User: The target is the YopX family protein from Brochothrix thermosphacta.

Target sequence: MREMFFRAISKKTGEFVYGVPAPNSFGKYIFMVCLTLDDTCAYPMSKLPDFCEEIIPETLGEYSGVRDGTGEFIFEGDSVEFCDFDSLRTGGNTSDKTRKAKVVFIQGGYFVKDGDYEALLYDALINDSDLTIIGNIYQNKDLLEDK

Starting minibinder: MSFEEKIFDFFRRAKREFPEYLEEKYPGEKVELIAVSIRKKDGKFYVHFLFENNDLIRPFTVVD

Predicted starting complex, target first:
């Protein structure tokens, strides 16, 4: 069974929290944030919200299984920058281009996407091993639009 | 080793301890995992397991 590792933005802090979402009586995916717990204590089920961090559900994203050029884990929703060596592929008919794209999960695979441009994340990494995370689409919305 | 890599490796190790803890402390009892969280506090990594047993929330924490 594949190891699952997720992140999401906390509504309270605006920071990412990490974990594995699990079903509970409150329904939505909830990352538990516990400041201090006494493992010898038990609590009534009505206290469950006191131990859980409410997250923004749309920001829930899984680790893609691959790292960027600096060794950082690439998650769904990251914004990445890389060189598309298009001039080598087209024999000089088009210039190489620095691209900024978001990481998305589509039909069982991770892709980098920017408008009509779409490629497998793995292929982008093979083409430019220096591919780098520059932010994410939730906290850095302006990274993907040229001005 | 990056921050995310360190917490992931620690989380994988902590997941091996949780079933052993449950077998030792609650042998043969009904247990339901409610939530798992991973955090860093005061320079240490924590994995918190919350589970239900006998209509109570029970914690189990692994610290690196």
């Amino acid at each position: 069974m594949r190891e699952m590792f997720f992140r999401a933005i906390s509504k309270k802090t605006g920071e990412f929290v990490y974990g594995v979402p699990a079903p509970n009586s409150f329904g939505k995916y909830i990352f538990m944030v516990c400041l201090t717990l006494d493992d010898t204590c038990a609590y009534p089920m009505s206290k469950l919200p006191d131990f859980c961090e409410e997250i923004i559900p749309e920001t829930l994203g899984e680790y893609s299984g691959v790292r960027d050029g600096t060794g950082e884990f690439i998650f769904e929703g990251d914004s990445v920058e890389f060189c598309d060596f298009d001039s080598l592929r087209t024999g000089g008919n088009t210039s190489d281009k620095t691209r900024k794209a978001k990481v998305v999960f589509i039909q069982g695979g991770y892709f980098v996407k920017d408008g009509d441009y779409e490629a497998l994340l793995y292929d982008a990494l093979i083409n430019d091993s220096d591919l780098t995370i520059i932010g994410n689409i939730y906290q850095n919305k302006d990274l993907l639009e040229d001005k | 080793m990056s921050f995310e890599e360190k917490i992931f490796d620690f989380f994988r190790r902590a997941k091996r301890e949780f079933p052993e803890y449950l077998e030792e402390k609650y042998p043969g009892e009904k247990v339901e995992l409610i939530a798992v969280s991973i955090r860093k506090k005061d320079g240490k990594f924590y994995v918190h397991f919350l589970f239900e047993n006998n209509d109570l929330i029970r914690p189990f924490t692994v610290v690196d």

The structures here are computed rather than measured, as is every verdict on whether binding rises, falls or holds.

What happens with Phe11 to Tyr and Ile57 to Val in the binder?

Advisor: Predicted affinity is essentially unchanged, so the starting design remains the current lead. Tyr11 only grazes target Val20, which Phe11 packs against. In the third strand, Val57 keeps the backbone hydrogen bond to target Tyr43 but trades target Pro44 and Leu48 for Phe51.

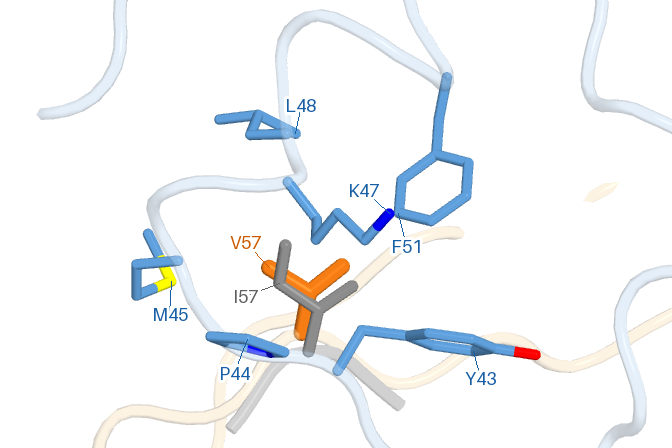
Ile57 to Val near target Tyr43, Met45 and Phe51, with the old side chain gray, the new one orange and target residues blue. The close-ups each come from a single predicted structure, whose polar contacts are dashed; the text goes by what most predictions agree on, which may be fewer bonds.

User: What about Val36 to Ala with Asp55 to Gly?

Advisor: Predicted affinity increases, and this mutant becomes the current lead. In the first strand, Val36 only brushes the target, whereas Ala36 forms a backbone hydrogen bond with target Val20. A smaller side chain may let the backbones approach. Loop position 55 hardly touches the target either way, though its contribution cannot be separated.

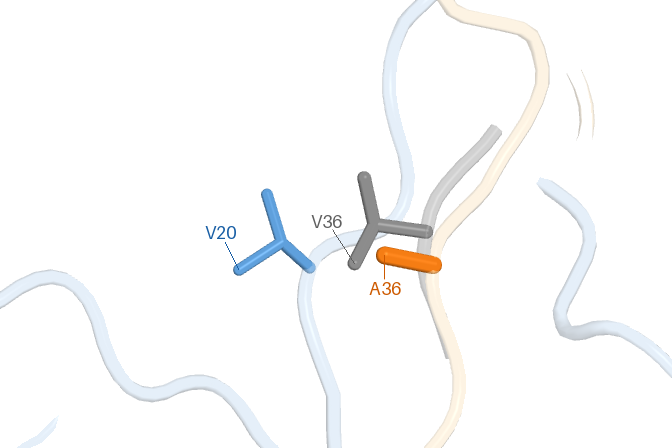
Val36 to Ala beside target Val20.

User: And Glu4 to Val with Lys15 to Met?

Advisor: This is a better predicted binder and takes over as the current lead. Val4, in the helix, gives up a hydrogen bond to target Tyr18 but packs against target Tyr18, Phe73 and Phe75. A nonpolar side chain plausibly suits this aromatic patch and removes repulsion from target Glu72. Met15 makes no lasting contact.

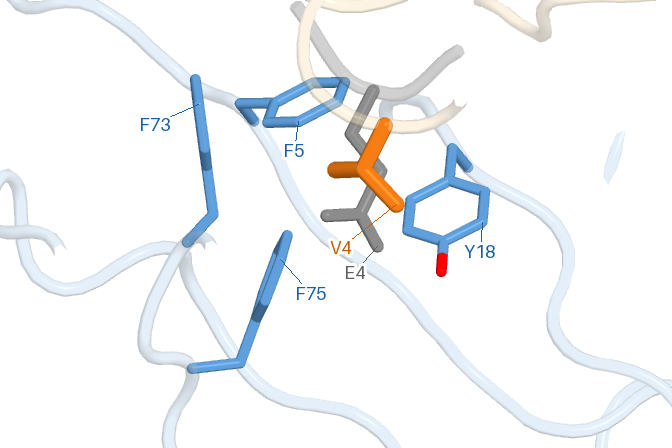
Glu4 to Val among target Tyr18, Phe73 and Phe75.

User: How do Ile7 to Leu and Pro59 to Val fare?

Advisor: Predicted affinity decreases sharply, and both are dropped. Pro59 rests against target Leu37, Asp39 and Tyr43, a fit its rigid ring may favor, while Val59 scarcely reaches them. Leu7 keeps target Tyr18 but loses target Phe5, so either could be responsible.

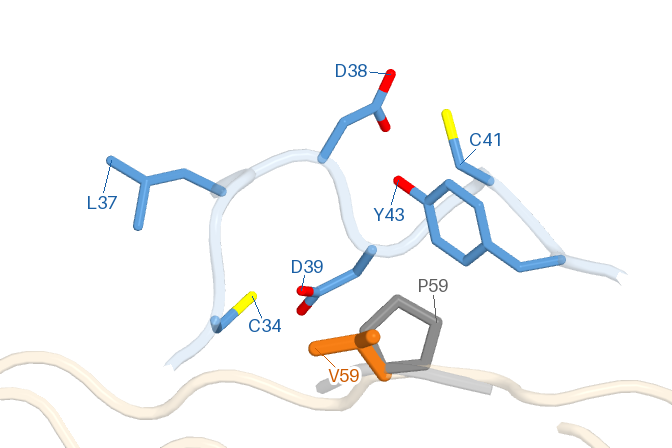
Pro59 to Val near target Leu37, Asp39 and Tyr43.

User: What do Leu33 to Phe and Ile38 to Val do?

Advisor: They are expected to enhance affinity, and both join the current lead. Phe33 packs against target Val20, which leucine only skims, perhaps because the ring offers more nonpolar surface. Val38 preserves the packing and backbone hydrogen bond with target Tyr18.

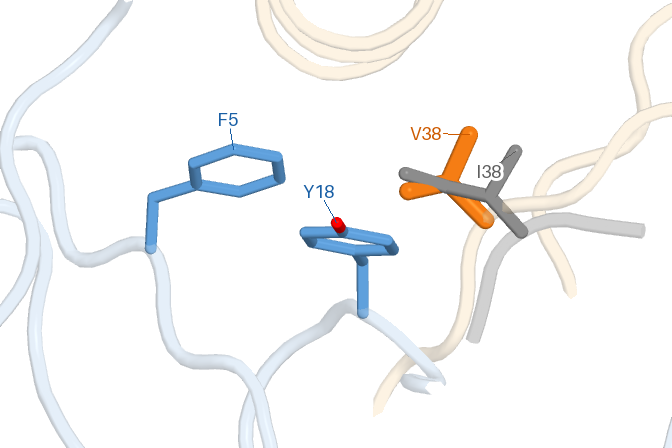
Ile38 to Val beside target Phe5 and Tyr18.

User: What about Ile7 to Trp with Phe11 to Ile?

Advisor: The predicted effect is strongly negative, so neither is kept. Trp7 loses target Tyr18, and Ile11 no longer reaches target Phe5 or Val20. Binder Val4 also loses contacts, suggesting that the helix sits poorly on this hydrophobic surface.

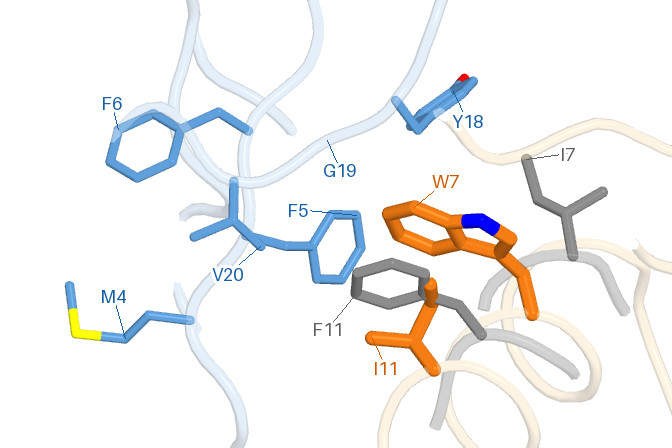
Ile7 to Trp and Phe11 to Ile near target Phe5, Tyr18 and Val20.

User: And Glu5 to Gln with Ile34 to Val?

Advisor: The predicted effect is neutral, and the current lead stands. Gln5 exchanges a salt bridge with target Arg67 for a hydrogen bond to the backbone of target Gly71, which may compensate. The shorter Val34 keeps target Leu48 but loses Met45.

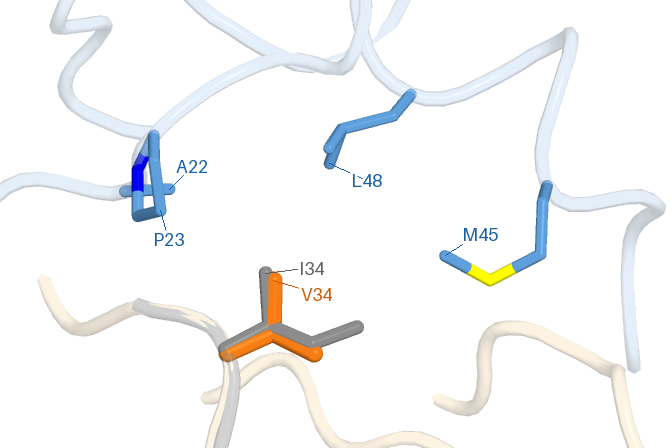
Ile34 to Val near target Met45 and Leu48.

User: What follows from Met15 to Leu and Ala36 to Val?

Advisor: This is a much poorer predicted binder and is set aside. Position 15 stays off the target, while Val36 keeps the backbone hydrogen bond to target Val20 and adds packing there. The contacts do not explain the decline.

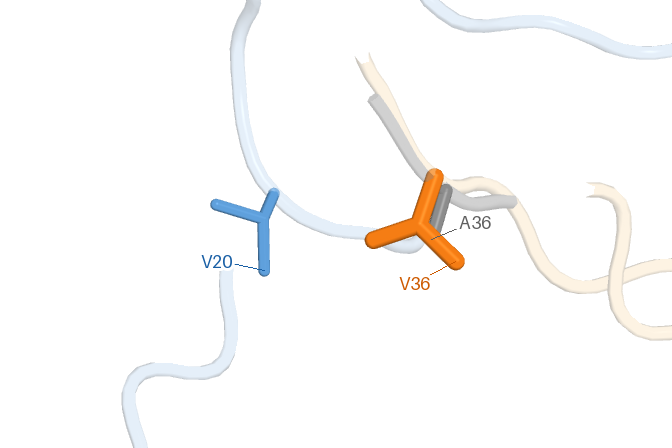
Ala36 to Val beside target Val20.

User: How about Phe3 to Asp with Arg58 to Gln?

Advisor: The pair is expected to reduce affinity and is not kept. Asp3 loses a faint contact with target Tyr18, as binder Ile7 loses its packing there. Gln58 swaps packing on target Ala42 for hydrogen bonding to the backbone of target Asp39 and Cys41, which may not repay the lost packing.

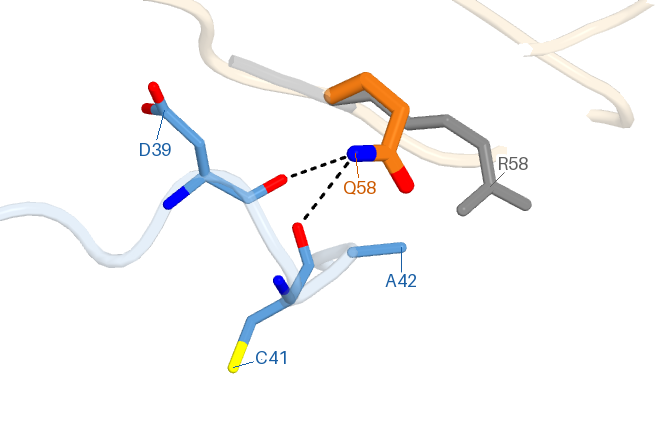
Arg58 to Gln near target Asp39, Cys41 and Ala42.

User: What if Phe10 to Ile accompanies Ala36 to Val?

Advisor: They are predicted to destabilize the complex greatly, so the current lead holds. Position 10 has no stable target contact either way. Val36 packs on target Gly19, and the backbone hydrogen bonds to target Val20 and Tyr18 disappear. Two poor mutants share Val36, casting suspicion on it.

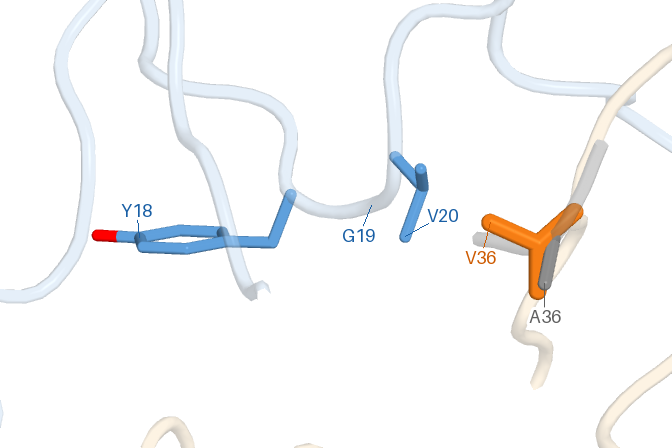
Ala36 to Val near target Tyr18, Gly19 and Val20.

User: And Ala36 to Leu with Arg39 to Ala?

Advisor: Predicted affinity decreases steeply, and both are discarded. Leu36 packs on target Val20 but loses the backbone hydrogen bond, perhaps by holding the strand away. Position 39 makes only glancing contact before and after.

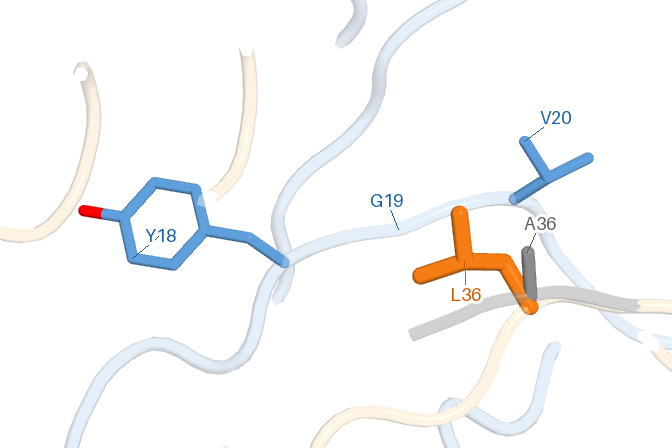
Ala36 to Leu near target Gly19 and Val20.

User: What about Ala36 to Ser with Val38 to Leu?

Advisor: The predicted effect is heavily negative, leaving the current lead in place. Ser36 loses the backbone hydrogen bond to target Val20, and Leu38 stops packing on target Tyr18. Serine is small, so polarity may matter too, unless Leu38 is the cause.

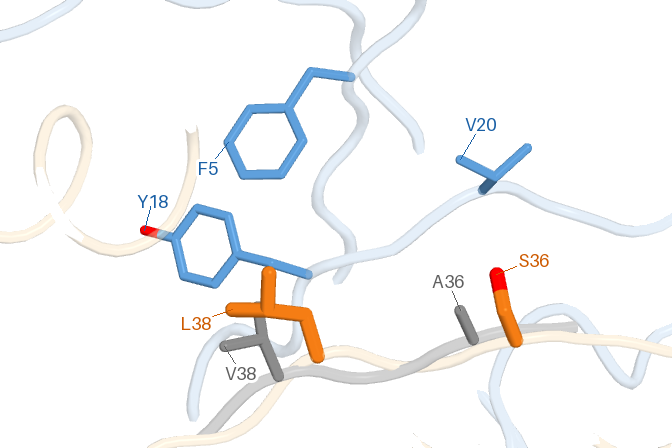
Ala36 to Ser and Val38 to Leu near target Tyr18 and Val20.

User: How do Ala36 to Trp and Leu50 to Trp do?

Advisor: They are expected to reduce affinity severely and are dropped. The binder has no reliable predicted placement, so new contacts cannot be read. Tryptophan may be too bulky where Ala36 meets target Val20, or where Leu50 meets target Met32 and Phe51.

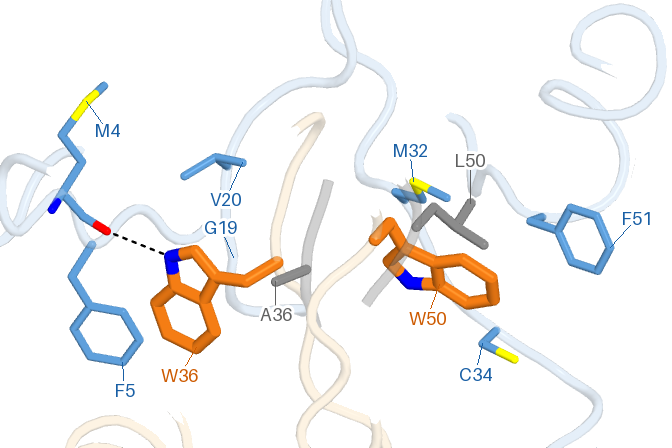
Ala36 to Trp and Leu50 to Trp near target Val20, Met32 and Phe51.

User: And Phe8 to Leu with Phe33 to Tyr?

Advisor: This is a far poorer predicted binder and is not kept. Leu8 retains target Phe5 and Phe73 and adds Tyr63. Tyr33 replaces packing on target Val20 with a hydrogen bond to its backbone, possibly a bad trade at a nonpolar spot.

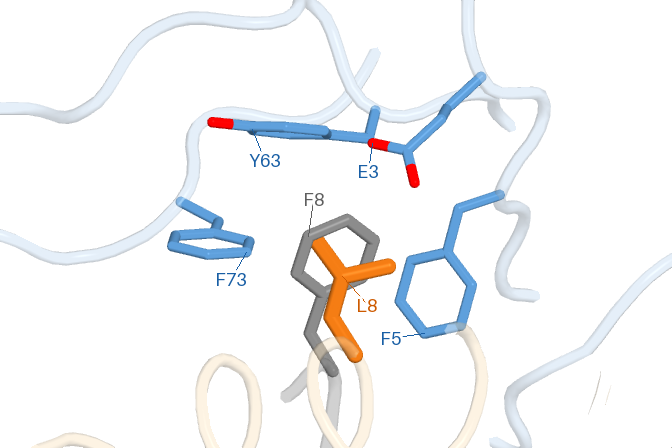
Phe8 to Leu among target Phe5, Tyr63 and Phe73.

User: What about Glu5 to Tyr with Phe33 to Tyr?

Advisor: Predicted affinity decreases greatly, so the current lead stays. Tyr5 keeps target Phe73 but forfeits the salt bridge to target Arg67. Tyr33 makes the same trade as before and, being common to both mutants, is the likelier cause.

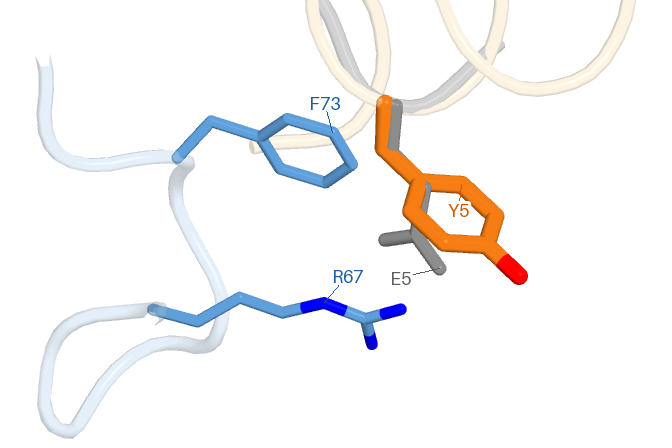
Glu5 to Tyr near target Arg67 and Phe73.

User: What do Arg12 to Met and Ala35 to Leu do?

Advisor: Predicted affinity holds about level, and neither is adopted. Met12 still packs on target Glu3, without the salt bridge. Leu35 keeps target Ala22 and adds Phe31, so there seems to be room here.

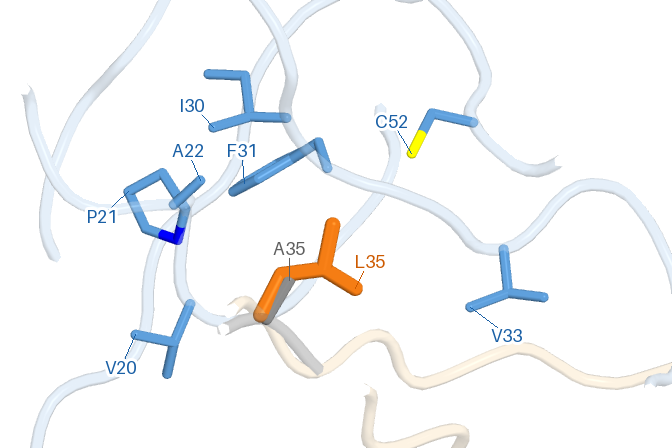
Ala35 to Leu near target Ala22 and Phe31.

User: And Ile7 to Leu with Arg12 to Gln?

Advisor: They are predicted to stabilize the complex, giving a new current lead. Leu7 keeps target Tyr18 but loses Phe5, and Gln12 packs on target Glu3 without a salt bridge. Binder Phe8 gains target Tyr63 and binder Phe11 gains target Gly19, but poorer mutants show these contacts too, so the cause is unclear. The result does point to Pro59 to Val as the problem in the earlier Leu7 mutant.

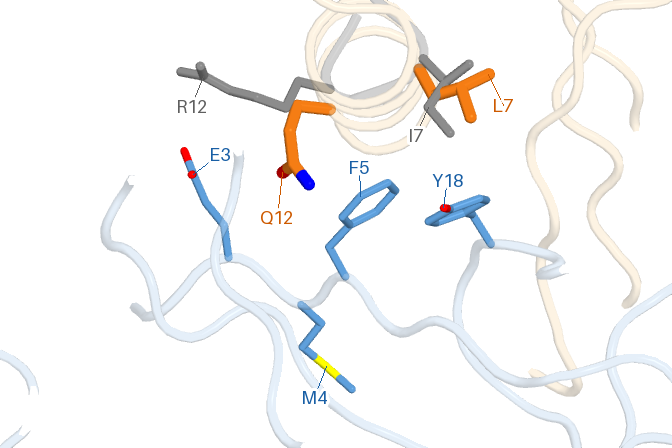
Ile7 to Leu and Arg12 to Gln near target Glu3, Phe5 and Tyr18.

User: Which design is best overall, and what does this target want?

Advisor: That last mutant is a far better predicted binder than the start, with a confidently modelled interface. It carries Val4, Leu7, Gln12, Met15, Phe33, Ala36, Val38 and Gly55.

Final sequence: MSFVEKLFDFFQRAMREFPEYLEEKYPGEKVEFIAASVRKKDGKFYVHFLFENNGLIRPFTVVD

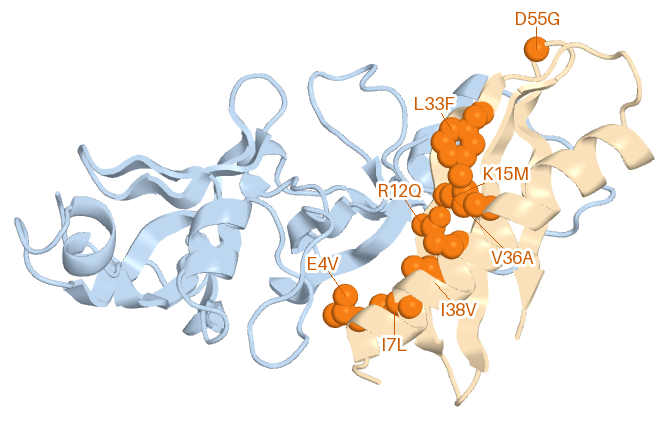
The whole final complex, with the target pale blue, the binder pale orange and side chains that differ from the start as orange spheres.

The predictions favor a nonpolar helix face, with binder Val4, Leu7, Phe8 and Phe11 covering target Phe5, Tyr18, Val20 and the nearby aromatics. Salt bridges from binder positions 5 and 12 appear replaceable.

They also favor close backbone pairing, with binder Ala36 against target Val20 and binder Val38 against target Tyr18, supported by binder Phe33. At target Tyr43, binder position 57 pairs its backbone and accepts isoleucine or valine, while binder Pro59 packs alongside.

The substitutions to avoid are larger or polar residues at binder position 36, tyrosine at 33, valine at 59, and Trp7 combined with Ile11. Every substitution comes paired with another, so these individual preferences remain inferences.